Antibody variants against a bacterial DUF2914 domain-containing protein

The site on this bacterial DUF2914 domain-containing protein posed a problem of mixed chemistry. Its strands and loops set hydrophobic side chains among charged and amide groups, so an antibody had to cover the greasy patches without leaving their polar neighbours short of water or hydrogen bonds. All structures and binding outcomes here came from computation, not experiment.

Target sequence: MCEGIKDHRPRDEAIVFSIRLGSIYCFTDFEPVPDKTNIYHRWFIRDKLRTERKLPVKPARWSTFSKIRLLKGDKGPWRVEITDQQGIIFQTLRFSVTD

Starting antibody Fv: VH: QVQLVQSGAEVKKPGASVKVSCKASGYTFTNYYIHWVRQAPGQGLEWMGYINPYKGDTNYHQNFKDRVTMTRDTSISTAYMELSRLRSDDTAVYYCARLGNLDPGGKIFEPWGQGTTVTVSS VL: DIVMSQSPSSLSASVGDRVTITCKSSQSLYRSLYGRNLLAWYQQKPGKSPKLLIYWASTRLSGVPDRFSGSGSGTDFTLTISSLQPEDFATYYCQQLSDLTTFGQGTKLEIK

Modelled complex:
Amino acid sequence: MCEGIKDHRPRDEAIVFSIRLGSIYCFTDFEPVPDKTNIYHRWFIRDKLRTERKLPVKPARWSTFSKIRLLKGDKGPWRVEITDQQGIIFQTLRFSVTD
Amino acid sequence: QVQLVQSGAEVKKPGASVKVSCKASGYTFTNYYIHWVRQAPGQGLEWMGYINPYKGDTNYHQNFKDRVTMTRDTSISTAYMELSRLRSDDTAVYYCARLGNLDPGGKIFEPWGQGTTVTVSS
Amino acid sequence: DIVMSQSPSSLSASVGDRVTITCKSSQSLYRSLYGRNLLAWYQQKPGKSPKLLIYWASTRLSGVPDRFSGSGSGTDFTLTISSLQPEDFATYYCQQLSDLTTFGQGTKLEIK
Repeated sequence: MCEGIKDHRPRDEAIVFSIRLGSIYCFTDFEPVPDKTNIYHRWFIRDKLRTERKLPVKPARWSTFSKIRLLKGDKGPWRVEITDQQGIIFQTLRFSVTD
Repeated sequence: QVQLVQSGAEVKKPGASVKVSCKASGYTFTNYYIHWVRQAPGQGLEWMGYINPYKGDTNYHQNFKDRVTMTRDTSISTAYMELSRLRSDDTAVYYCARLGNLDPGGKIFEPWGQGTTVTVSS
Repeated sequence: DIVMSQSPSSLSASVGDRVTITCKSSQSLYRSLYGRNLLAWYQQKPGKSPKLLIYWASTRLSGVPDRFSGSGSGTDFTLTISSLQPEDFATYYCQQLSDLTTFGQGTKLEIK
């Protein structure tokens, strides 16, 4: 599960997930969205692109998500890059997967 | 060191095709888009399109859409650009460039390949 | 396409001079989702591939001398070289990355 910070103060702890979860979700909320377009969630494990999910977004505000299925060898550092259609990054979300 | 190394110069006749290769080294090939840009003699830079080497999906500039094909072979970390139905005004240096990630929020073209001269003459 | 217009097309200058190159776009390059102007500047010497100098309009790439600076926003952008060196004589290009990408036509900087 990969979520933005809703409370008034972000937690100071590293984001860590158990491999036993089986899947991890990344939720993103966009405002403003000036025109219909696509954004991408690019999931990396140990700095290697594992999967890329194309997600349409529409004006004026749009929430969307993707998930990754965790495989046996998927422990370690992960990141999700949130990008436009040509790969320009809006935000990078980092986390680790452990036992 | 991150490098893009392109295939050698080509001389072609009008109506032929050319396929330029761009071999990546020093980084994970599938992590970054490859863009193709050409430069005619004495002229500026003209963007042709890109390939996402992870899935192989492409986006071509409208001026080239009906004549260009961009592909890749991930097993040898190599991107290809093929331009068909060549005309004399396709004479140019053809570059590949990586869409780089220089900081958390930025991507720019770096590095560039050394360029491949394609000459189209009758 | 976003059209990029550079000015001047060419210019002659001496070592030690301050030069200014401008780039205008047909649409704003500011993208609110990024909080950035998606404009880059390149240097190209004859027979060589372009080299990146500046991205996000004003951020200098690591290793680029601080005599190079970029400024501007929206549709109007400037590259300034504060004291020309012999190695700075080249052609300079701006590039927008706001809607796919396009390049300015270039500015040739020659020795006076």

Binder residues carry HC or LC for the heavy or light chain, and unprefixed residues belong to the target. Numbering is sequential along each chain.

In the starting model, HC Asn31, HC Asn52 and HC Tyr54 engaged the region from Arg42 to Glu52. Both chains met the loop around Gln86, while CDR-L1 reached the strand residues Phe30 and Phe90. This design was the first parent, meaning the best design so far, from which a variant was made and against which it was judged.

1. LC Leu100 to Val was expected to reduce affinity. In the parent, this CDR-L3 residue hydrogen-bonded to Gln86 through its backbone. The variant gave no reliable model of the complex, but valine branches close to the main chain and may have disturbed the geometry of that bond. The leucine stayed.

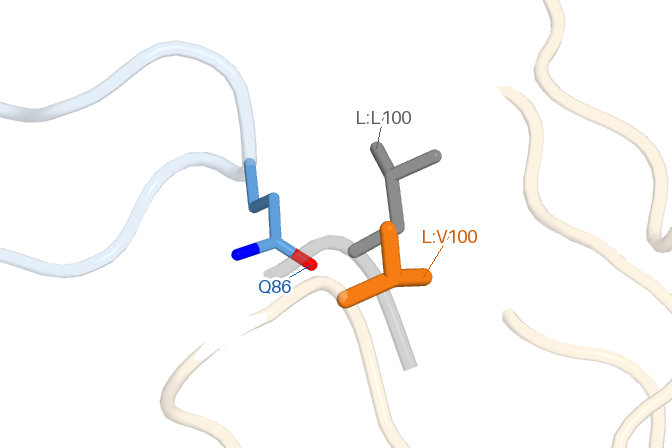
LC Leu100 to Val beside Gln86, with the old side chain gray, the new one orange and the target's residues blue. These views use one predicted model apiece and draw its polar contacts as dashes; the text goes by what most predictions agree on, which may be fewer bonds.

2. HC Tyr33 to Ala was also expected to reduce affinity and was dropped. The CDR-H1 tyrosine had rested against Gln86. Although the variant could not be placed with confidence, a methyl group was probably too small to replace the ring's cover of the target loop.

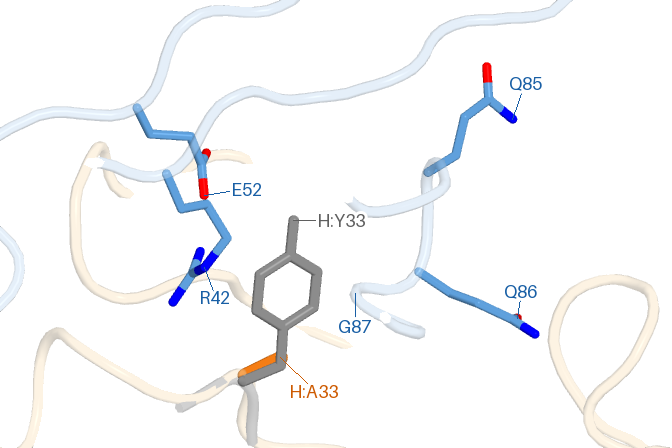
HC Tyr33 to Ala, laid onto the parent's pose, near Gln85, Gln86 and Gly87.

3. Together, HC Asn52 to Trp and HC Asn101 to Phe were expected to reduce affinity sharply. HC Asn52 had hydrogen-bonded to Glu52, whereas HC Asn101 only grazed Glu81 and Ile89. Bulky aromatics may have crowded the interface or cost that bond, but the variant's pose was uncertain and neither edit was tested alone. Both were discarded.

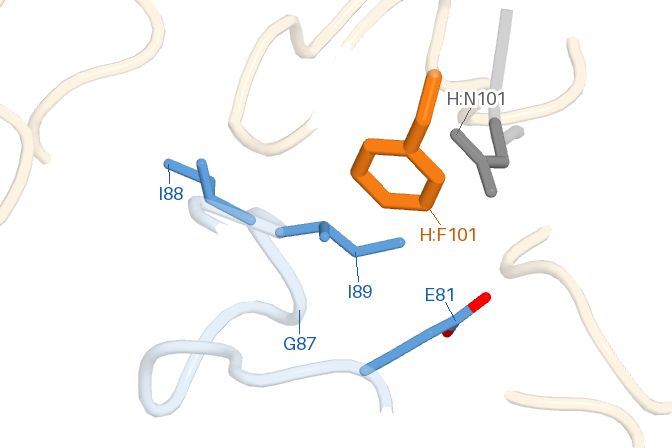
HC Asn101 to Phe with Glu81, Gly87, Ile88 and Ile89.

4. With HC Thr30 to Lys, the expected result was reduced affinity, so the threonine remained. It had made only glancing contact with Arg42 and Leu49. A positive charge near Arg42 might have been unfavorable, though no dependable structure supported that inference.

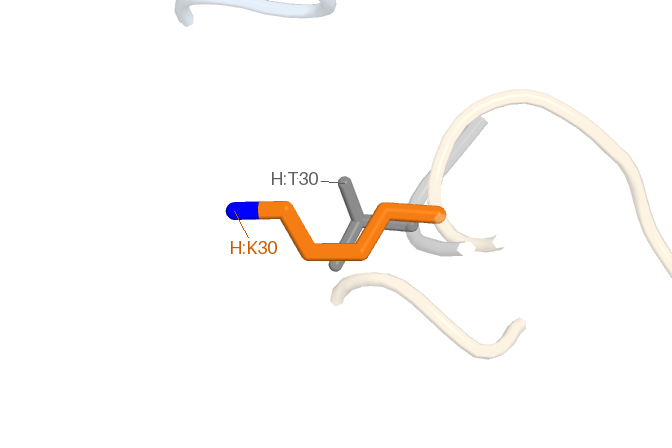
HC Thr30 to Lys, with no target residue close enough to be drawn.

5. The variant combining HC Tyr33 to Asn and HC Leu99 to Asn was expected to reduce affinity and was set aside. The original side chains lay against Gln86 and Gly87, respectively. Small amides plausibly covered this loop less well, but their contacts were unresolved and their effects could not be separated.

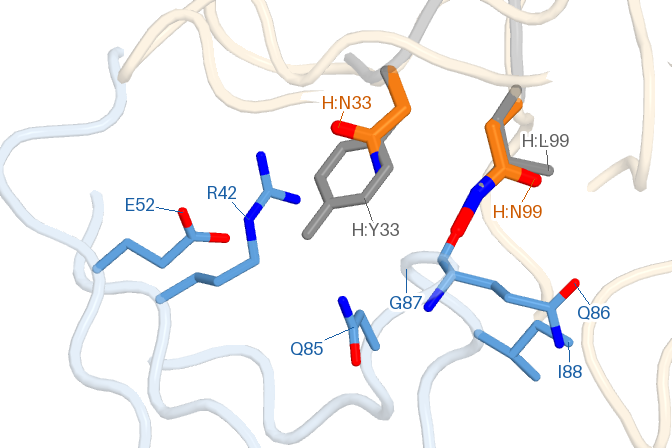
HC Tyr33 to Asn and HC Leu99 to Asn around Gln85, Gln86, Gly87 and Ile88.

6. Pairing HC Tyr33 to Gln with LC Leu97 to Ile was expected to reduce affinity. In the parent, HC Tyr33 touched Gln86, while LC Leu97 bonded to it through its backbone and leaned on Ile88. No trustworthy pose emerged. Either the missing ring or isoleucine's different branching could have been responsible, and neither edit was kept.

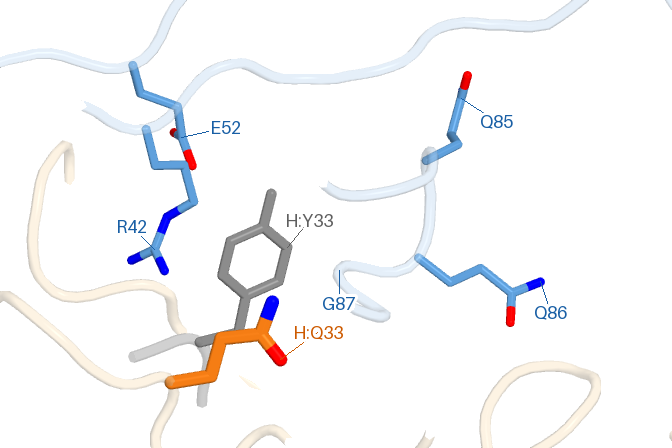
HC Tyr33 to Gln with Arg42, Glu52 and Gln85 to Gly87.

7. LC Ser98 to Asp was expected to reduce affinity, leaving the parent unchanged. The serine had no lasting contact with the target and the variant's placement was uncertain, so the contacts did not explain this result.

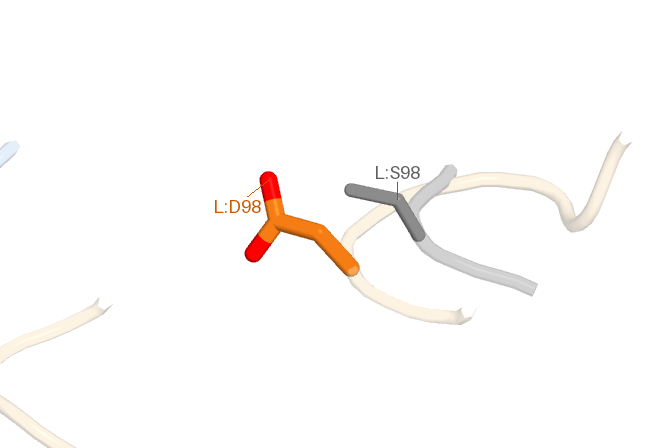
LC Ser98 to Asp, with no target residue near enough to show.

8. HC Tyr54 to Phe was expected to enhance affinity greatly, and this variant became the parent. The CDR-H2 tyrosine had lain along Leu49, Arg50, Thr51 and Glu52, hydrogen-bonding to the backbone of Arg50 and Thr51. Phenylalanine covered the same strand without those bonds. A hydroxyl must shed water to enter an interface, and here its bonds may not have repaid that cost.

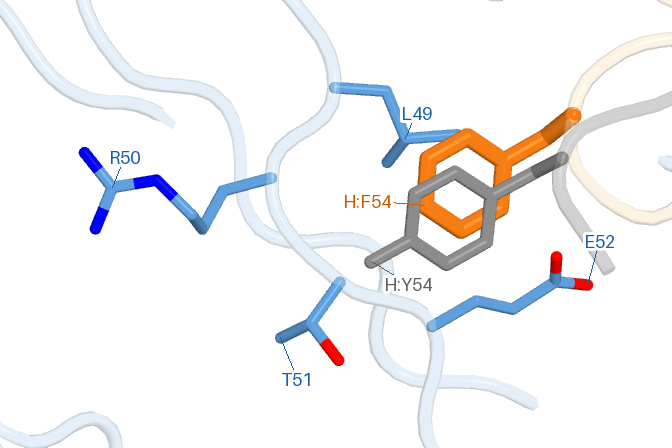
HC Tyr54 to Phe along Leu49, Arg50, Thr51 and Glu52.

9. HC Phe54 to Tyr, made with HC Leu99 to Glu, was expected to reduce affinity severely and was rejected. The variant had no reliable pose. The first edit undid the preceding gain, which could alone have accounted for the fall. The second put a charge where leucine had touched Gly87 and Ile88, with an unknown share in the outcome.

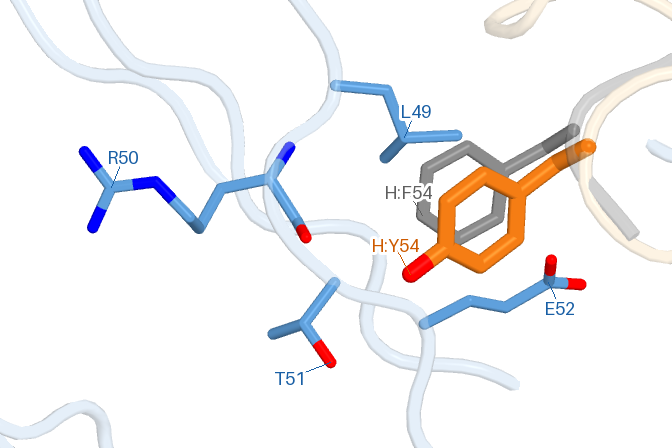
HC Phe54 to Tyr, laid onto the parent's pose, beside Leu49, Arg50, Thr51 and Glu52.

10. For HC Tyr33 to Gln with HC Pro104 to Thr, a large reduction in affinity was expected. The tyrosine had bonded to the Gln85 backbone and covered Gln86 and Gly87, whereas glutamine only bonded to the Gln86 backbone. HC Tyr50 lost its packing against Gln86 and LC Leu97 its bond there, although HC Lys107 now reached Ile89 and LC Leu100 pressed against Gln86. Neither residue at HC 104 held a steady target contact, but removing proline could have loosened CDR-H3. The cause remained ambiguous, and the parent stood.

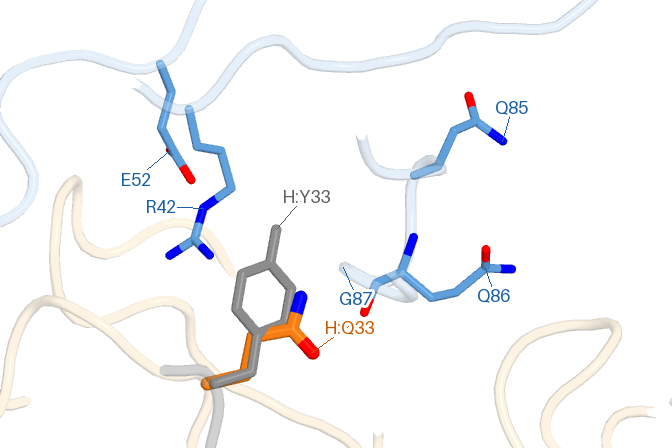
HC Tyr33 to Gln near Arg42, Glu52, Gln85, Gln86 and Gly87.

11. LC Leu97 to Phe was expected to leave affinity about the same and was not adopted. Both the backbone bond to Gln86 and the packing against Ile88 persisted, suggesting that the position had room for a ring but gained little from this one.

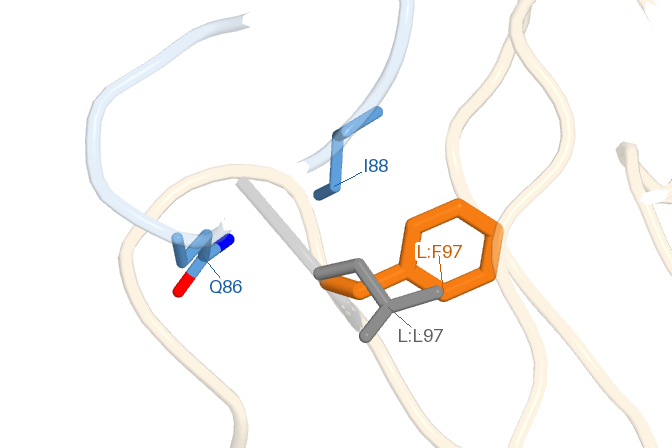
LC Leu97 to Phe beside Gln86 and Ile88.

12. HC Lys55 to Ser and LC Leu97 to Tyr were jointly expected to enhance affinity, and both passed into the new parent. The lysine had lain against Glu52, which serine scarcely reached. The tyrosine preserved the backbone bond to Gln86 and the contact with Ile88. Removing a long, flexible side chain or adding a phenol might have helped, but the contacts did not show which.

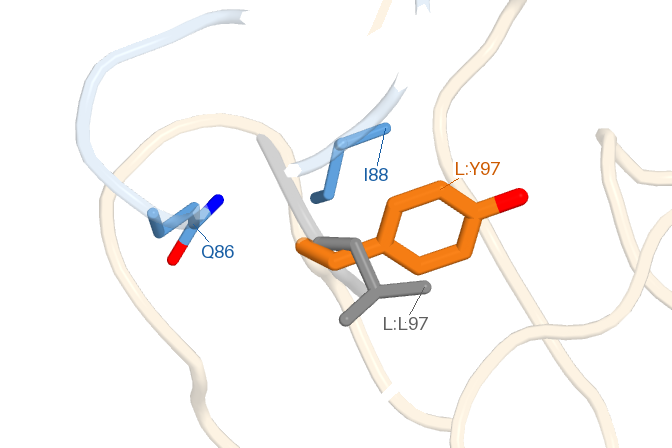
LC Leu97 to Tyr beside Gln86 and Ile88.

13. LC Tyr34 to Val was expected to enhance affinity and was carried forward. The tyrosine had contacted Asp84, Ile88, Ile89 and Phe90, with hydrogen bonds to Asp84 and the Ile88 backbone. Valine touched only Phe90. Elsewhere, HC Leu99 left Ile88 and HC Asp103 lost its salt bridge with Arg94, while LC Arg31 formed one with Asp84. The smaller side chain may have opened Asp84 to the arginine, an exchange apparently worth the lost contacts.

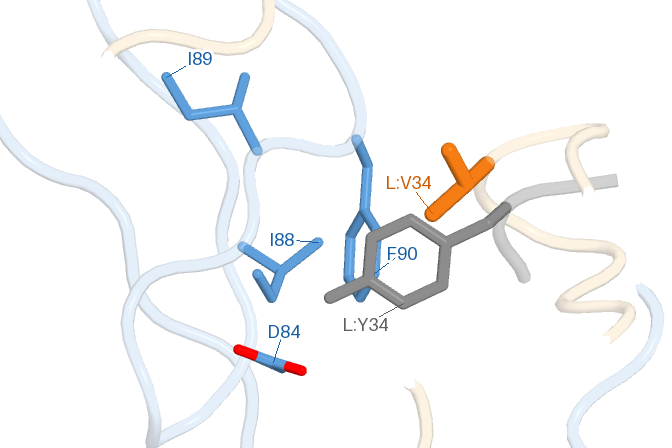
LC Tyr34 to Val with Asp84, Ile88, Ile89 and Phe90.

14. After LC Leu100 to Asn, expected affinity was essentially unchanged, and the parent kept its leucine. The backbone bond to Gln86 survived. Asparagine and leucine both branch one carbon farther out than the valine tried earlier, so shape may have mattered more than polarity here.

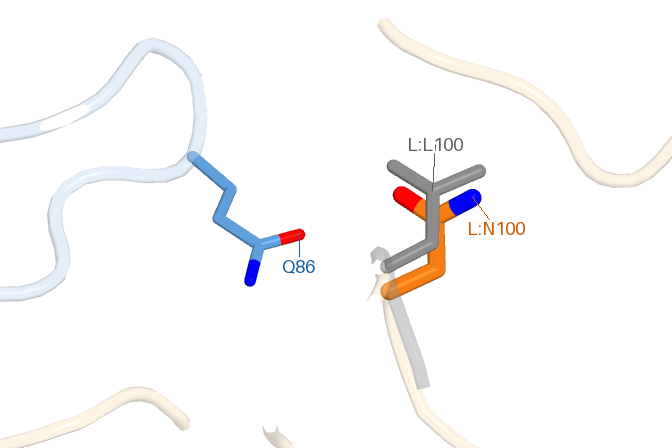
LC Leu100 to Asn next to Gln86.

15. Combining HC Phe54 to Asn with LC Leu33 to Phe was expected to reduce affinity, and neither was retained. Asparagine kept contact with Leu49 and bonded to Glu52 but gave up the ring's broad cover of the strand. LC Phe33 still met Phe30 and Phe90, added Ile5, His8 and Glu31, and bonded to His8 through its backbone. HC Asp103 lost its hydrogen bond to Thr92. The losses may have outweighed the wider LC footprint, though neither edit was isolated.

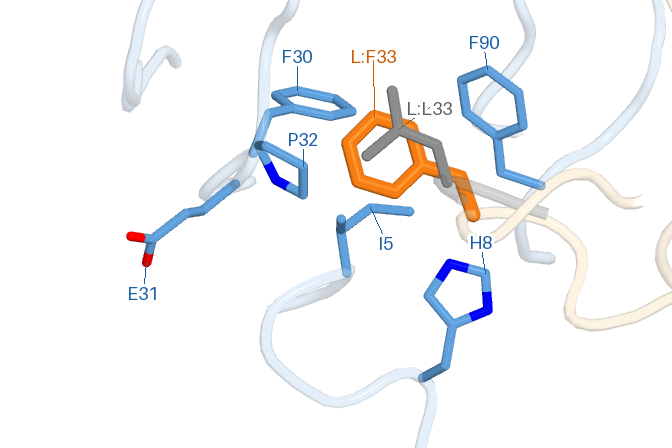
LC Leu33 to Phe among Ile5, His8, Phe30, Glu31, Pro32 and Phe90.

16. HC Tyr33 to His was expected to make little difference to affinity, so the tyrosine stayed. Histidine still lay against Gln86 and bonded to its backbone instead of that of Gln85, but no longer covered Gly87. LC Leu38 gained contact with Ile88, and LC Leu100 packed against Gln86. Set beside the alanine and amide variants, this suggested that a flat ring was the useful feature.

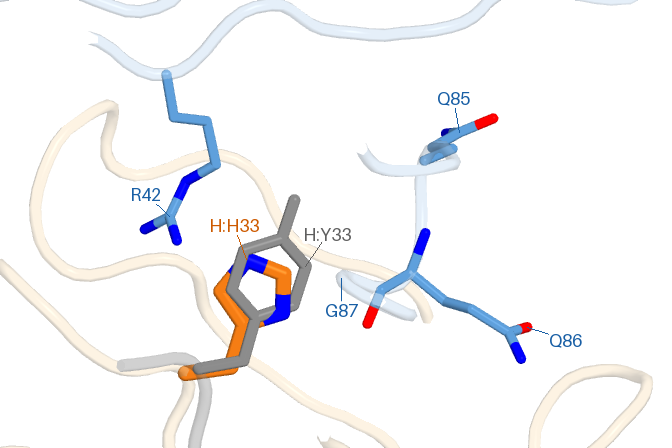
HC Tyr33 to His with Arg42, Gln85, Gln86 and Gly87.

The best design overall was variant 13, carrying HC Tyr54 to Phe, HC Lys55 to Ser, LC Tyr34 to Val and LC Leu97 to Tyr. Together these edits were expected to enhance affinity greatly over the start, and the interface was modelled with confidence.

Final antibody Fv: VH: QVQLVQSGAEVKKPGASVKVSCKASGYTFTNYYIHWVRQAPGQGLEWMGYINPFSGDTNYHQNFKDRVTMTRDTSISTAYMELSRLRSDDTAVYYCARLGNLDPGGKIFEPWGQGTTVTVSS VL: DIVMSQSPSSLSASVGDRVTITCKSSQSLYRSLVGRNLLAWYQQKPGKSPKLLIYWASTRLSGVPDRFSGSGSGTDFTLTISSLQPEDFATYYCQQYSDLTTFGQGTKLEIK

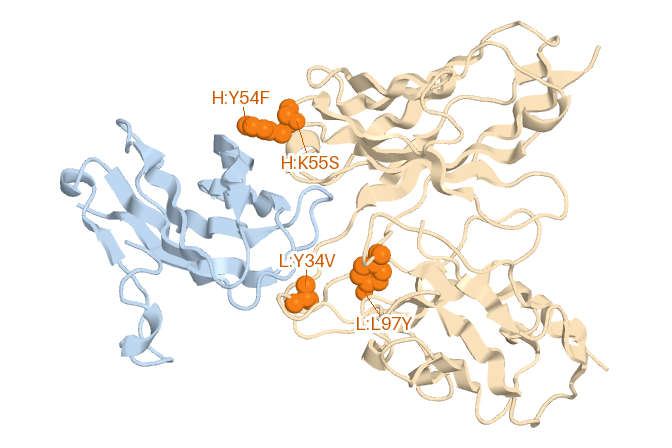
The whole final complex, with the target pale blue, the binder pale orange and the side chains that differ from the start as orange spheres.

On the strand from Leu49 to Glu52, the predictions favored a nonpolar aromatic ring at HC 54. Polar contacts flanked it, with HC Asn52 bonding to Glu52 and HC Asn31, which was never varied, bonding to Arg42 and the backbone of Asp47 and Leu49. Around Gln86 they favored tyrosine or histidine at HC 33, with HC Leu99 against Gly87 and backbone bonds from LC 97 and LC 100. LC 97 accepted an aromatic against Ile88, and tyrosine there was favored together with HC Ser55. Near Phe90, the preference was for a compact hydrophobic residue at LC 34, with LC Arg31 pairing with Asp84.

The predictions argued against tyrosine at HC 54, alanine at HC 33, lysine at HC 30, aspartate at LC 98 and valine at LC 100. Amides at HC 33 or HC 54, polar residues at HC 99 and bulky aromatics at HC 52 and HC 101 also fared poorly, though they were tested only in paired edits.